# Fitting an antibody to the mixed surface of FeoA

This site on the bacterial iron transport protein FeoA posed a problem of mixed chemistry. Nonpolar side chains on its helices and strands lay beside a small polar loop and charges of both signs. A binder had to cover the greasy surface while compensating any polar groups that it stripped of water.

The target sequence was: MNLLTAPINTPLKIIKVKMEGIQERQLSNMGFVTESEIMIISESSGNLIVNVKDCRVAIGKEIAQKIVVRTK

The starting antibody Fv was: VH: EVQLVESGAEVKKPGSSVKVSCKASGGNFIFSKFSWVRQAPGQGLEWMGRIIPLLDTTRYAQKFQGRVTITADESTSTAYMELSSLRSEDTAVYYCARKAVITPLPPKDYWGQGTTVTVSS VL: QSALTQPASVSGSLGQSVTISCTGTSSDVNISNSLSWYQQHPGKAPNLMIYDTNRASGVSNRFSGSKSGNTASLTISGLQAEDEADYYCSSDTRSFKWVFGGGTKLTVL

Predicted complex (target, then binder):
Amino acid sequence: MNLLTAPINTPLKIIKVKMEGIQERQLSNMGFVTESEIMIISESSGNLIVNVKDCRVAIGKEIAQKIVVRTK
Amino acid sequence: EVQLVESGAEVKKPGSSVKVSCKASGGNFIFSKFSWVRQAPGQGLEWMGRIIPLLDTTRYAQKFQGRVTITADESTSTAYMELSSLRSEDTAVYYCARKAVITPLPPKDYWGQGTTVTVSS
Amino acid sequence: QSALTQPASVSGSLGQSVTISCTGTSSDVNISNSLSWYQQHPGKAPNLMIYDTNRASGVSNRFSGSKSGNTASLTISGLQAEDEADYYCSSDTRSFKWVFGGGTKLTVL
């Protein structure tokens, strides 16, 4: 499932980021890498609010659709 | 500091095109969603479309599909909206709006000052 | 008809409270997942007031947002003359579009 459709307040694991090259590398620098833990905290102003690398990050729904996750 | 500065007011003839620019400063340009929203005199806000440079993707409101083109130029940190086949009902203030698509909290959105486009014969 | 429905106008007296509603009217709109409120004074760009139920930076605590089911509410307490403006709700849809309600003109009596 992608992050946009994943359950809220549930520990998730990133399986794949559906981006390549420079775009994937920039997301990786923010903690969006394979095997990282991520949890959806809420939705706000067109974004998902997630916890990743112990940081709260707003991520746009269009980007969230590119992140494949599964439950831990 | 994040700022959005739009190009100046324009007066156009029916049937022509207009291209409005939105110069962005501050923040990370490709990690932004740039939207175009217009407002006709005495009317509400109307979303036209947006671009996400990171994904190189656009979306347009169905009403404007085929007449609007939204682009971005990372080298100049500028987003553009071009509206073709202008009619008098396209007379409006055209805003650009910027939201970060990935950002630490709290999220913020930013608006340009608006560009008045007048279409008259 | 907009996918977000607001009353065309509301009014209230100085010092009172008013509530502006916003209701989703299509399956593509999910107010519980994305809803914002904007204030717009004449000749100015819209200004973000509430994202979901949180006040934007610098916004007075007289402004509060709430959501229940497919309806959101903006409540303005202690009305002041400067609150007279147009108010828009907005949502990012499931099809990645940004929609605005029709707007509500607030008149302070």
């Amino acid at each position: 499932m992608n992050l946009l459709t994943a359950p809220i307040n549930t520990p998730l694991k990133i399986i794949k980021v559906k981006m390549e090259g420079i775009q994937e590398r920039q997301l990786s620098n923010m903690g969006f890498v394979t095997e990282s833990e991520i949890m959806i905290i809420s939705e706000s102003s067109g974004n998902l609010i997630v916890n990743v690398k112990d940081c709260r990050v707003a991520i746009g729904k269009e980007i969230a659709q590119k992140i494949v996750v599964r439950t831990k | 500091e994040v700022q959005l500065v739009e190009s100046g007011a324009e007066v156009k003839k029916p049937g022509s095109s207009v291209k409005v620019s939105c110069k962005a400063s501050g923040g990370n340009f490709i990690f932004s969603k740039f939207s175009w929203v217009r407002q006709a005199p005495g009317q509400g806000l109307e979303w036209m479309g947006r671009i996400i440079p990171l994904l190189d993707t656009t979306r347009y409101a169905q009403k404007f599909q085929g007449r609007v083109t939204i682009t971005a130029d990372e080298s100049t940190s500028t987003a553009y909206m071009e509206l073709s086949s202008l009619r008098s009902e396209d007379t409006a203030v055209y805003y650009c709006a910027r939201k970060a698509v990935i950002t630490p909290l709290p999220p913020k959105d930013y608006w340009g000052q608006g560009t008045t486009v007048t279409v008259s014969s | 008809q907009s996918a977000l429905t607001q009353p065309a106008s509301v009014s209230g007296s100085l010092g009172q409270s008013v509530t502006i509603s916003c209701t989703g009217t299509s399956s593509d709109v999910n107010i519980s997942n994305s809803l914002s409120w904007y204030q717009q004074h004449p000749g100015k760009a819209p200004n973000l007031m509430i994202y979901d139920t949180n006040r934007a930076s610098g916004v007075s605590n007289r402004f509060s947002g709430s959501k229940s089911g497919n309806t959101a509410s903006l409540t303005i307490s202690g009305l002041q003359a400067e609150d007279e403006a147009d108010y828009y709700c907005s949502s990012d849809t499931r099809s990645f579009k940004w929609v605005f309600g029709g707007g509500t003109k607030l008149t302070v009596l």

All structures here were predicted, and every verdict on binding came from scoring their interfaces rather than from experiment. Numbering runs sequentially along each chain, not by an antibody convention. Antibody residues are marked heavy or light, and all others belong to FeoA. Each design was made from the best one so far, the incumbent.

## 1. Heavy Phe31 and Val101

Serine in place of heavy Phe31, with tryptophan in place of heavy Val101, was predicted to destabilize the complex. The CDR-H1 phenylalanine had covered Gln26 and Met30, while the CDR-H3 valine had touched Ile63 and paired its backbone with Gly60. No reliable pose emerged, so lost packing and added bulk both remained possible causes.

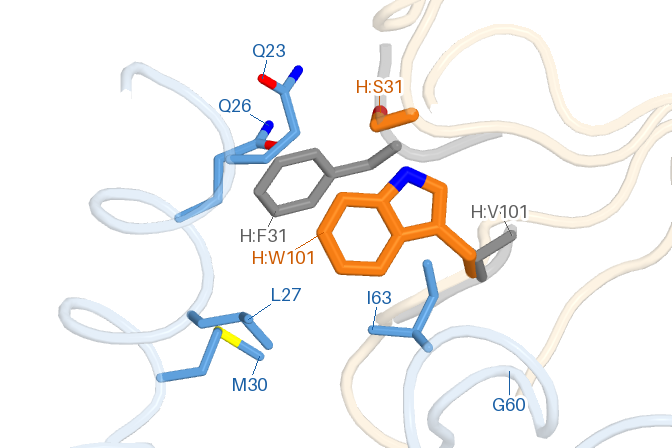
Heavy Ser31 and Trp101 are shown near Gln26, Met30, Gly60 and Ile63, with old side chains gray, new ones orange and target residues blue. Each close-up shows one of several predicted models, with close polar atoms joined by dashes; some don't hold up in repeat predictions, and the text doesn't count them.

## 2. Heavy Ile52 and light Phe96

With valine in place of heavy Ile52 and tryptophan in place of light Phe96, the design was inferior by the score. The isoleucine had rested against Glu62, and the CDR-L3 phenylalanine against Leu4, Lys61, Glu62 and Gln65. Although both mutations were conservative, the antibody could no longer be placed with confidence.

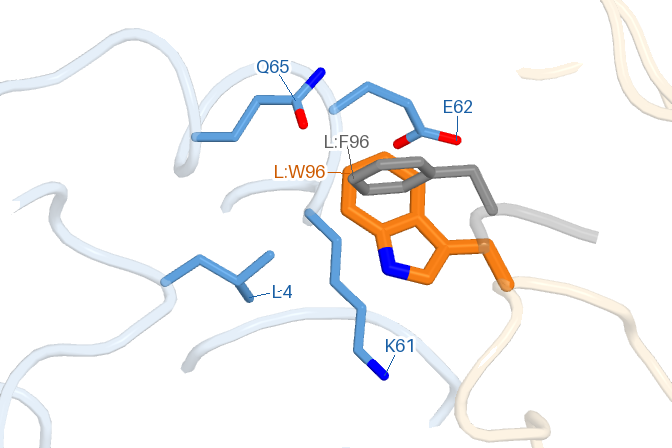
Tryptophan in place of light Phe96 appears with Leu4, Lys61, Glu62 and Gln65.

## 3. Heavy Arg50

Phenylalanine in place of heavy Arg50 was expected to give a weaker binder. This CDR-H2 arginine had formed a salt bridge with Glu62, which a neutral ring cannot do. The new pose was uncertain, but losing that charge pair was a plausible cause.

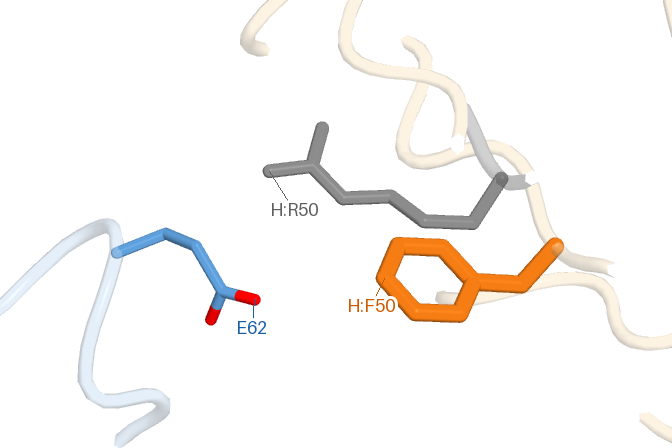
Phenylalanine in place of heavy Arg50 is drawn with Glu62.

## 4. Heavy Leu54 and Pro104

Phenylalanine in place of both heavy Leu54 and heavy Pro104 improved the modelled interface. In CDR-H2, leucine had reached only Gln23, whereas the ring spread across Met19, Gln23, Gln26, Leu27 and Ile63. In CDR-H3, proline had grazed Arg56 and Val57, and its replacement settled against Val57.

Broader nonpolar burial probably helped, although the two contributions could not be separated. Both mutations were carried forward.

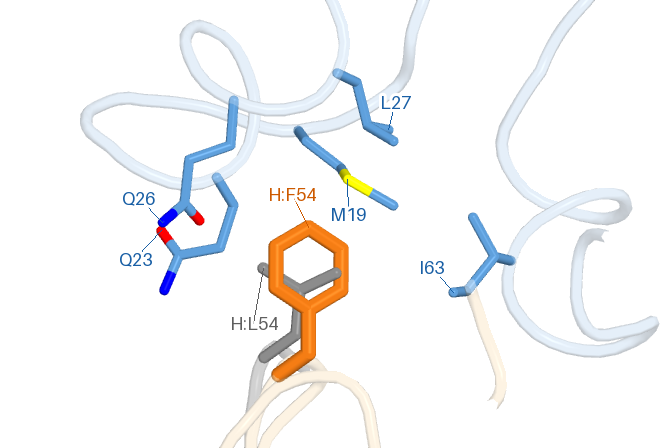
Phenylalanine in place of heavy Leu54 appears with Met19, Gln23, Gln26, Leu27 and Ile63.

## 5. Heavy Lys99 and light Ser34

Leucine in place of heavy Lys99, together with aspartate in place of light Ser34, was predicted to stabilize the complex. The leucine gave up a hydrogen bond to the Ser45 backbone. In CDR-L1, serine had bonded to the Gly46 backbone, while aspartate engaged the backbones of both Ser45 and Gly46 and formed a salt bridge with Lys61.

Light Arg94 also paired with Glu43, perhaps offsetting the new carboxylate's closeness to that acid. The pair entered the incumbent together.

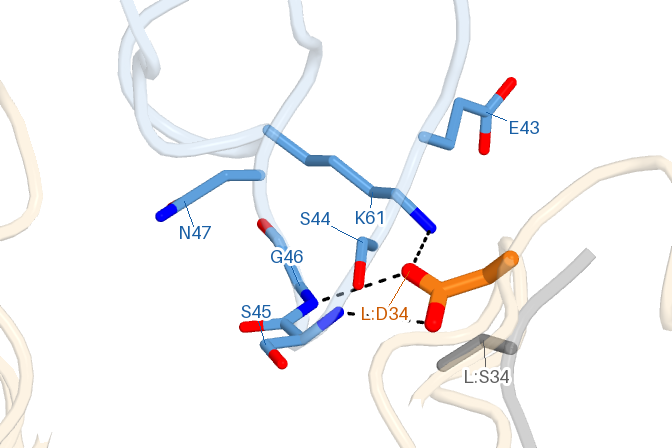
Aspartate in place of light Ser34 is shown with Glu43, Ser45, Gly46 and Lys61.

## 6. Heavy Arg59

Glutamate in place of heavy Arg59 was far inferior by the score. In the incumbent, this CDR-H2 arginine had made a salt bridge with Glu62, but glutamate found no lasting contact. Heavy Lys33 paired with Glu62 without rescuing the design, suggesting that charge reversal at this position was costly.

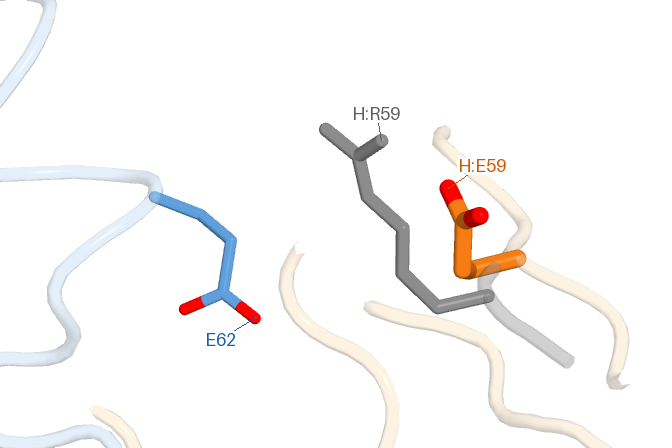
Glutamate in place of heavy Arg59 appears with Glu62.

## 7. Light Asp34 and Leu35

The modelled interface deteriorated sharply with leucine in place of light Asp34 and threonine in place of light Leu35. The aspartate had linked the Ser45–Gly46 loop with Lys61, and its neighbour's backbone had bonded to Ser44. No dependable pose resulted, though leucine's inability to replace a carboxylate's polar bonds offered a likely explanation.

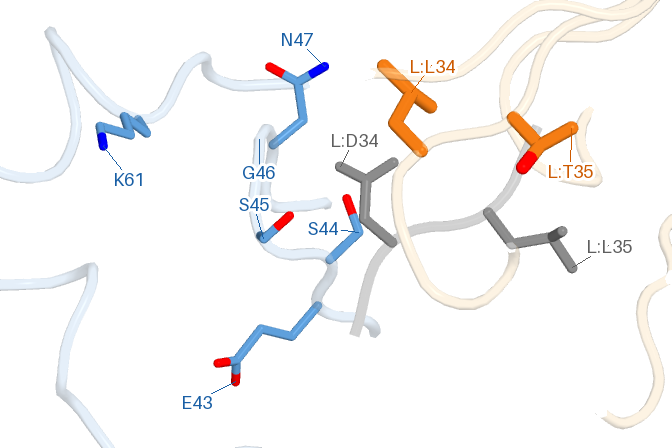
The new light Leu34 and Thr35 are drawn with Ser44, Ser45, Gly46 and Lys61.

## 8. Heavy Ile102

A weaker binder was expected from valine in place of heavy Ile102. This CDR-H3 isoleucine had lain against Leu27, Met30 and Phe32 of FeoA. Valine, one carbon smaller, no longer reached Phe32, so the patch seemed to reward the longer side chain. Elsewhere, heavy Arg59 lost its salt bridge.

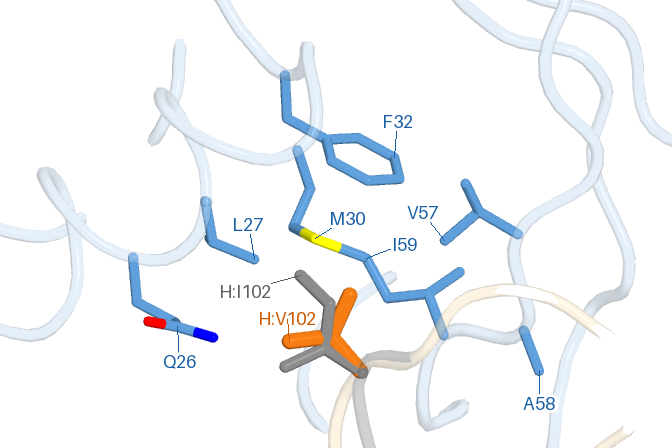
Valine in place of heavy Ile102 is shown with Leu27, Met30 and Phe32.

## 9. Heavy Val101 and light Phe96

Leucine in place of heavy Val101 and histidine in place of light Phe96 were predicted to destabilize the complex greatly. Leucine preserved the backbone bond to Gly60 and the contact with Ile63. The smaller, more polar histidine kept Lys61 but let go of Leu4, Glu62 and Gln65. That pointed toward the light mutation, without isolating it.

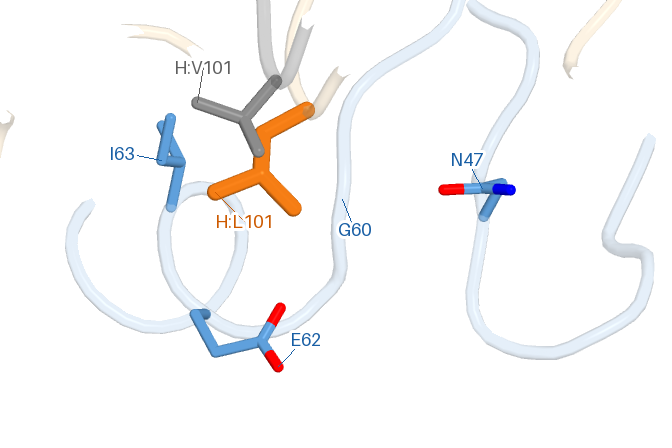
Leucine in place of heavy Val101 appears with Gly60 and Ile63.

## 10. Light Leu35 and Asp92

A design with valine in place of light Leu35 and arginine in place of light Asp92 was inferior by the score. Valine lost the backbone bond to Ser44. The CDR-L3 arginine stayed against Gly46 but traded a hydrogen bond with Lys61 for one to the Ser45 backbone. Light Asp34 meanwhile lost its own bond there, suggesting a disturbed polar network.

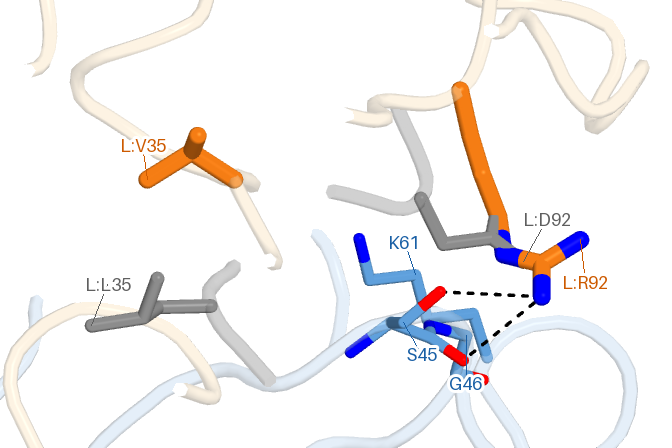
The new light Val35 and Arg92 are shown with Ser45, Gly46 and Lys61.

## 11. Heavy Ile102 and light Asp34

Valine in place of heavy Ile102, now with tyrosine in place of light Asp34, was expected to give a much weaker binder. The pose was too uncertain for contacts to be read. Since valine alone had cost less, putting a bulky neutral ring where aspartate had met the loop and Lys61 probably added to the damage.

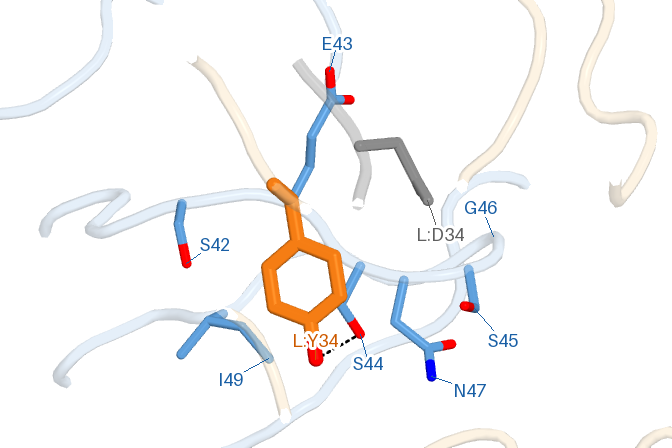
Tyrosine in place of light Asp34 is drawn with Glu43, Ser44, Ser45 and Gly46.

## 12. Heavy Leu105 and light Asp34

With tyrosine in place of heavy Leu105 and asparagine in place of light Asp34, the modelled interface deteriorated severely. The CDR-H3 leucine had lain along Ile49, Arg56, Val57 and Ala58, pairing backbones with Arg56. Asparagine retained aspartate's shape but lacked the charge that suited Lys61. No trustworthy pose emerged, and either mutation could have been responsible.

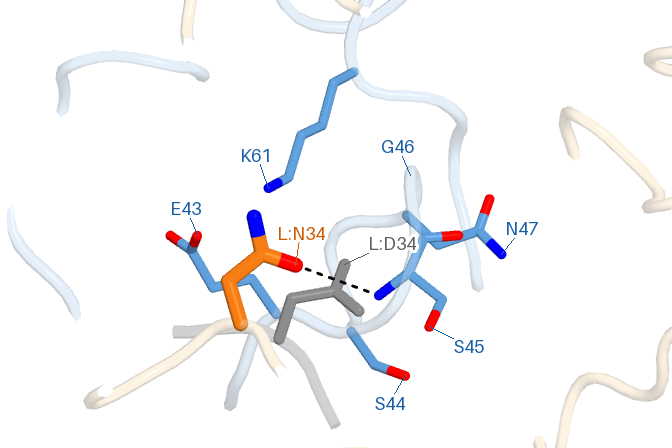
Asparagine in place of light Asp34 appears with Ser45, Gly46 and Lys61.

## 13. Heavy Phe31 and Ile52

Glutamine in place of heavy Phe31 and phenylalanine in place of heavy Ile52 were predicted to destabilize the complex. Glutamine exchanged packing against Ile22 and Gln26 for a hydrogen bond to Gln26. The new ring met Glu62 and Ile63, where isoleucine had only brushed Glu62, but heavy Val101 lost Ile63. The new contacts apparently did not repay those surrendered.

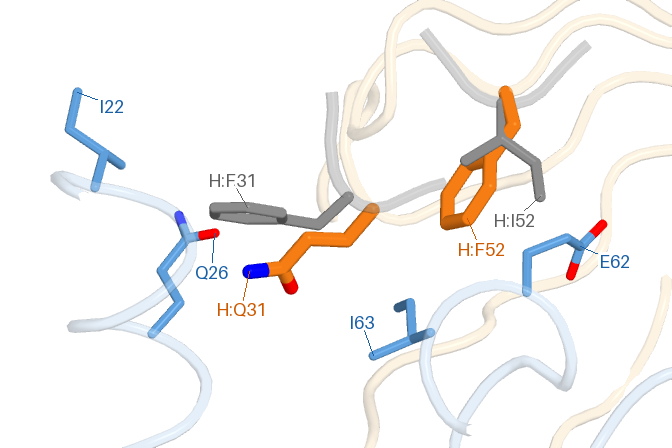
The new heavy Gln31 and Phe52 are drawn with Ile22, Gln26, Glu62 and Ile63.

## 14. Heavy Thr57

Aspartate in place of heavy Thr57 was superior by the score. The CDR-H2 threonine had hydrogen-bonded to Glu62, which aspartate scarcely touched. Glu62 instead gained a salt bridge with heavy Lys33 and packing from heavy Arg50 and heavy Ile52, while losing its bridge to heavy Arg59.

The aspartate's own contacts did not explain the gain, which may have come from rearranging its neighbours. The mutation joined the incumbent.

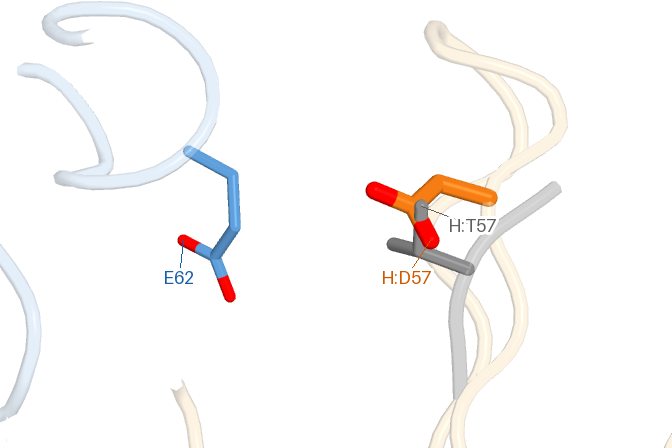
Aspartate in place of heavy Thr57 is shown with Glu62.

## 15. Light Asp34 and Asp92

A much weaker binder was expected with serine in place of light Asp34 and phenylalanine in place of light Asp92. The restored serine only skimmed the loop and Lys61. Phenylalanine leaned on Ser45 and Gly46 but lost the backbone bond to Lys61. Packing seemed a poor substitute for the polar bonds of these two residues.

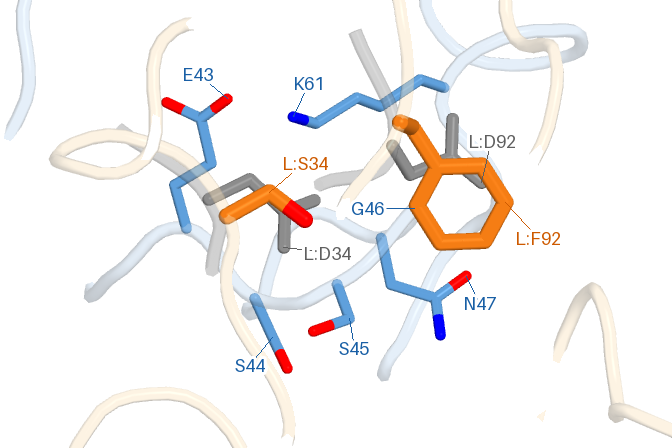
The new light Ser34 and Phe92 appear with Ser45, Gly46 and Lys61.

## 16. Heavy Phe54 and light Arg94

Leucine in place of heavy Phe54, with serine in place of light Arg94, made the modelled interface deteriorate markedly. Leucine kept Gln23 and Ile63 but fell short of Met19, Gln26 and Leu27. In CDR-L3, serine lost both the Leu4 contact and the Glu43 salt bridge. Nonpolar burial and charge pairing diminished together, so both may have mattered.

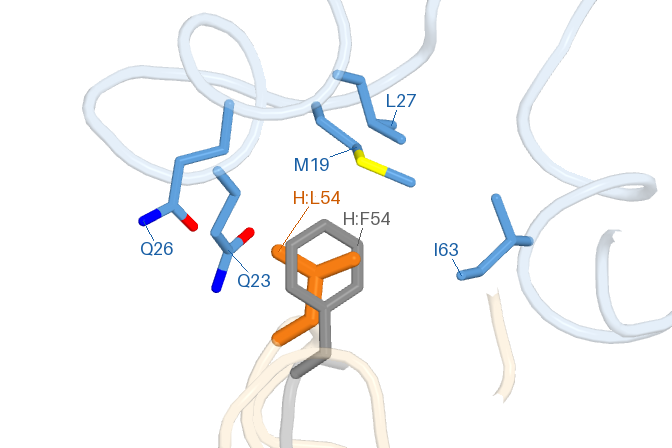
Leucine in place of heavy Phe54 is drawn with Met19, Gln23, Gln26, Leu27 and Ile63.

## 17. Heavy Thr103

Methionine in place of heavy Thr103 was far inferior by the score. It kept the backbone pairing with Ala58 and added packing there, so local contacts did not explain the result. Elsewhere, heavy Phe54 lost Gln26 and heavy Ala100 lost its bond to Asn47. The β-branched threonine may have helped to shape CDR-H3.

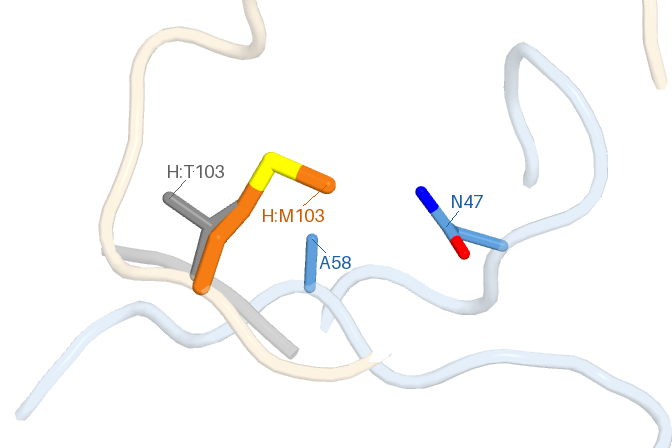
Methionine in place of heavy Thr103 is shown with Asn47 and Ala58.

## 18. Light Asp34 and Ser36

Isoleucine in place of light Asp34 and arginine in place of light Ser36 were predicted to destabilize the complex substantially. Isoleucine touched Ser45, Gly46 and Lys61 without aspartate's hydrogen bonds or salt bridge. Arginine bonded to Ser45, which serine had hardly reached, but this apparently could not make up the loss.

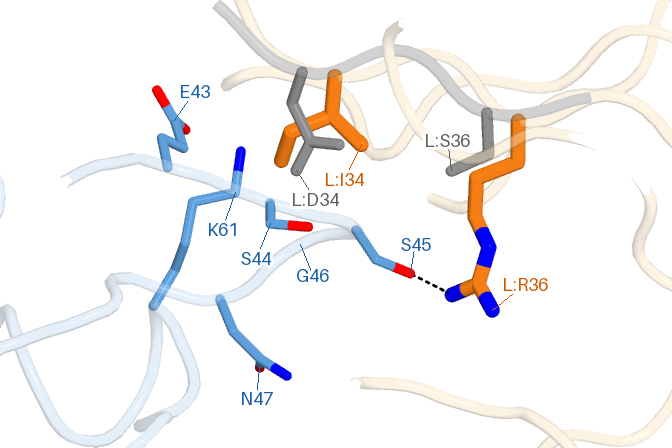
The new light Ile34 and Arg36 appear with Ser45, Gly46 and Lys61.

## What FeoA asked of a binder

Design 14 was the best overall and was expected to be a far stronger binder than the starting antibody. It carried the new heavy Phe54, Asp57, Leu99 and Phe104, along with light Asp34.

Its sequence was: VH: EVQLVESGAEVKKPGSSVKVSCKASGGNFIFSKFSWVRQAPGQGLEWMGRIIPFLDDTRYAQKFQGRVTITADESTSTAYMELSSLRSEDTAVYYCARLAVITFLPPKDYWGQGTTVTVSS VL: QSALTQPASVSGSLGQSVTISCTGTSSDVNISNDLSWYQQHPGKAPNLMIYDTNRASGVSNRFSGSKSGNTASLTISGLQAEDEADYYCSSDTRSFKWVFGGGTKLTVL

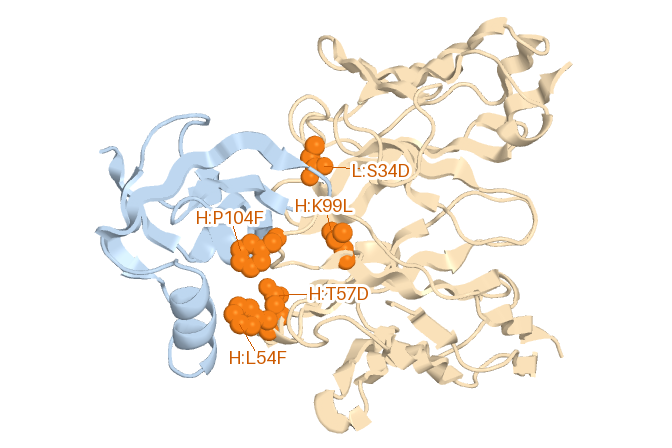
The final complex is shown with FeoA pale blue, the antibody pale orange and side chains that differ from the start as orange spheres.

On the nonpolar surface, the predictions favored broad hydrophobic side chains: heavy Phe54 over Met19, Leu27 and Ile63, heavy Ile102 against Met30, heavy Phe104 by Val57, and light Phe96 between Leu4 and the Lys61 helix. Heavy Val101 and heavy Thr103 supplied backbone bonds to Gly60 and Ala58, and designs that kept these compact, branched residues fared better.

Around the polar groups, the predictions favored matched partners. Light Asp34 engaged the Ser45–Gly46 backbone and Lys61, supported by light Asp92, while light Arg94 paired with Glu43. Every design that replaced light Asp34 fared far worse, although each included a second mutation. Glu62 was best served by positive charges at heavy Lys33 and heavy Arg50. The effect of a nearby acid depended on position, helping at heavy 57 and hurting greatly at heavy 59.

The changes to avoid, by these predictions, were shrinking the hydrophobic anchors, enlarging the backbone-pairing residues of CDR-H3, and exchanging charged partners for neutral bulk, even when that bulk made new contacts.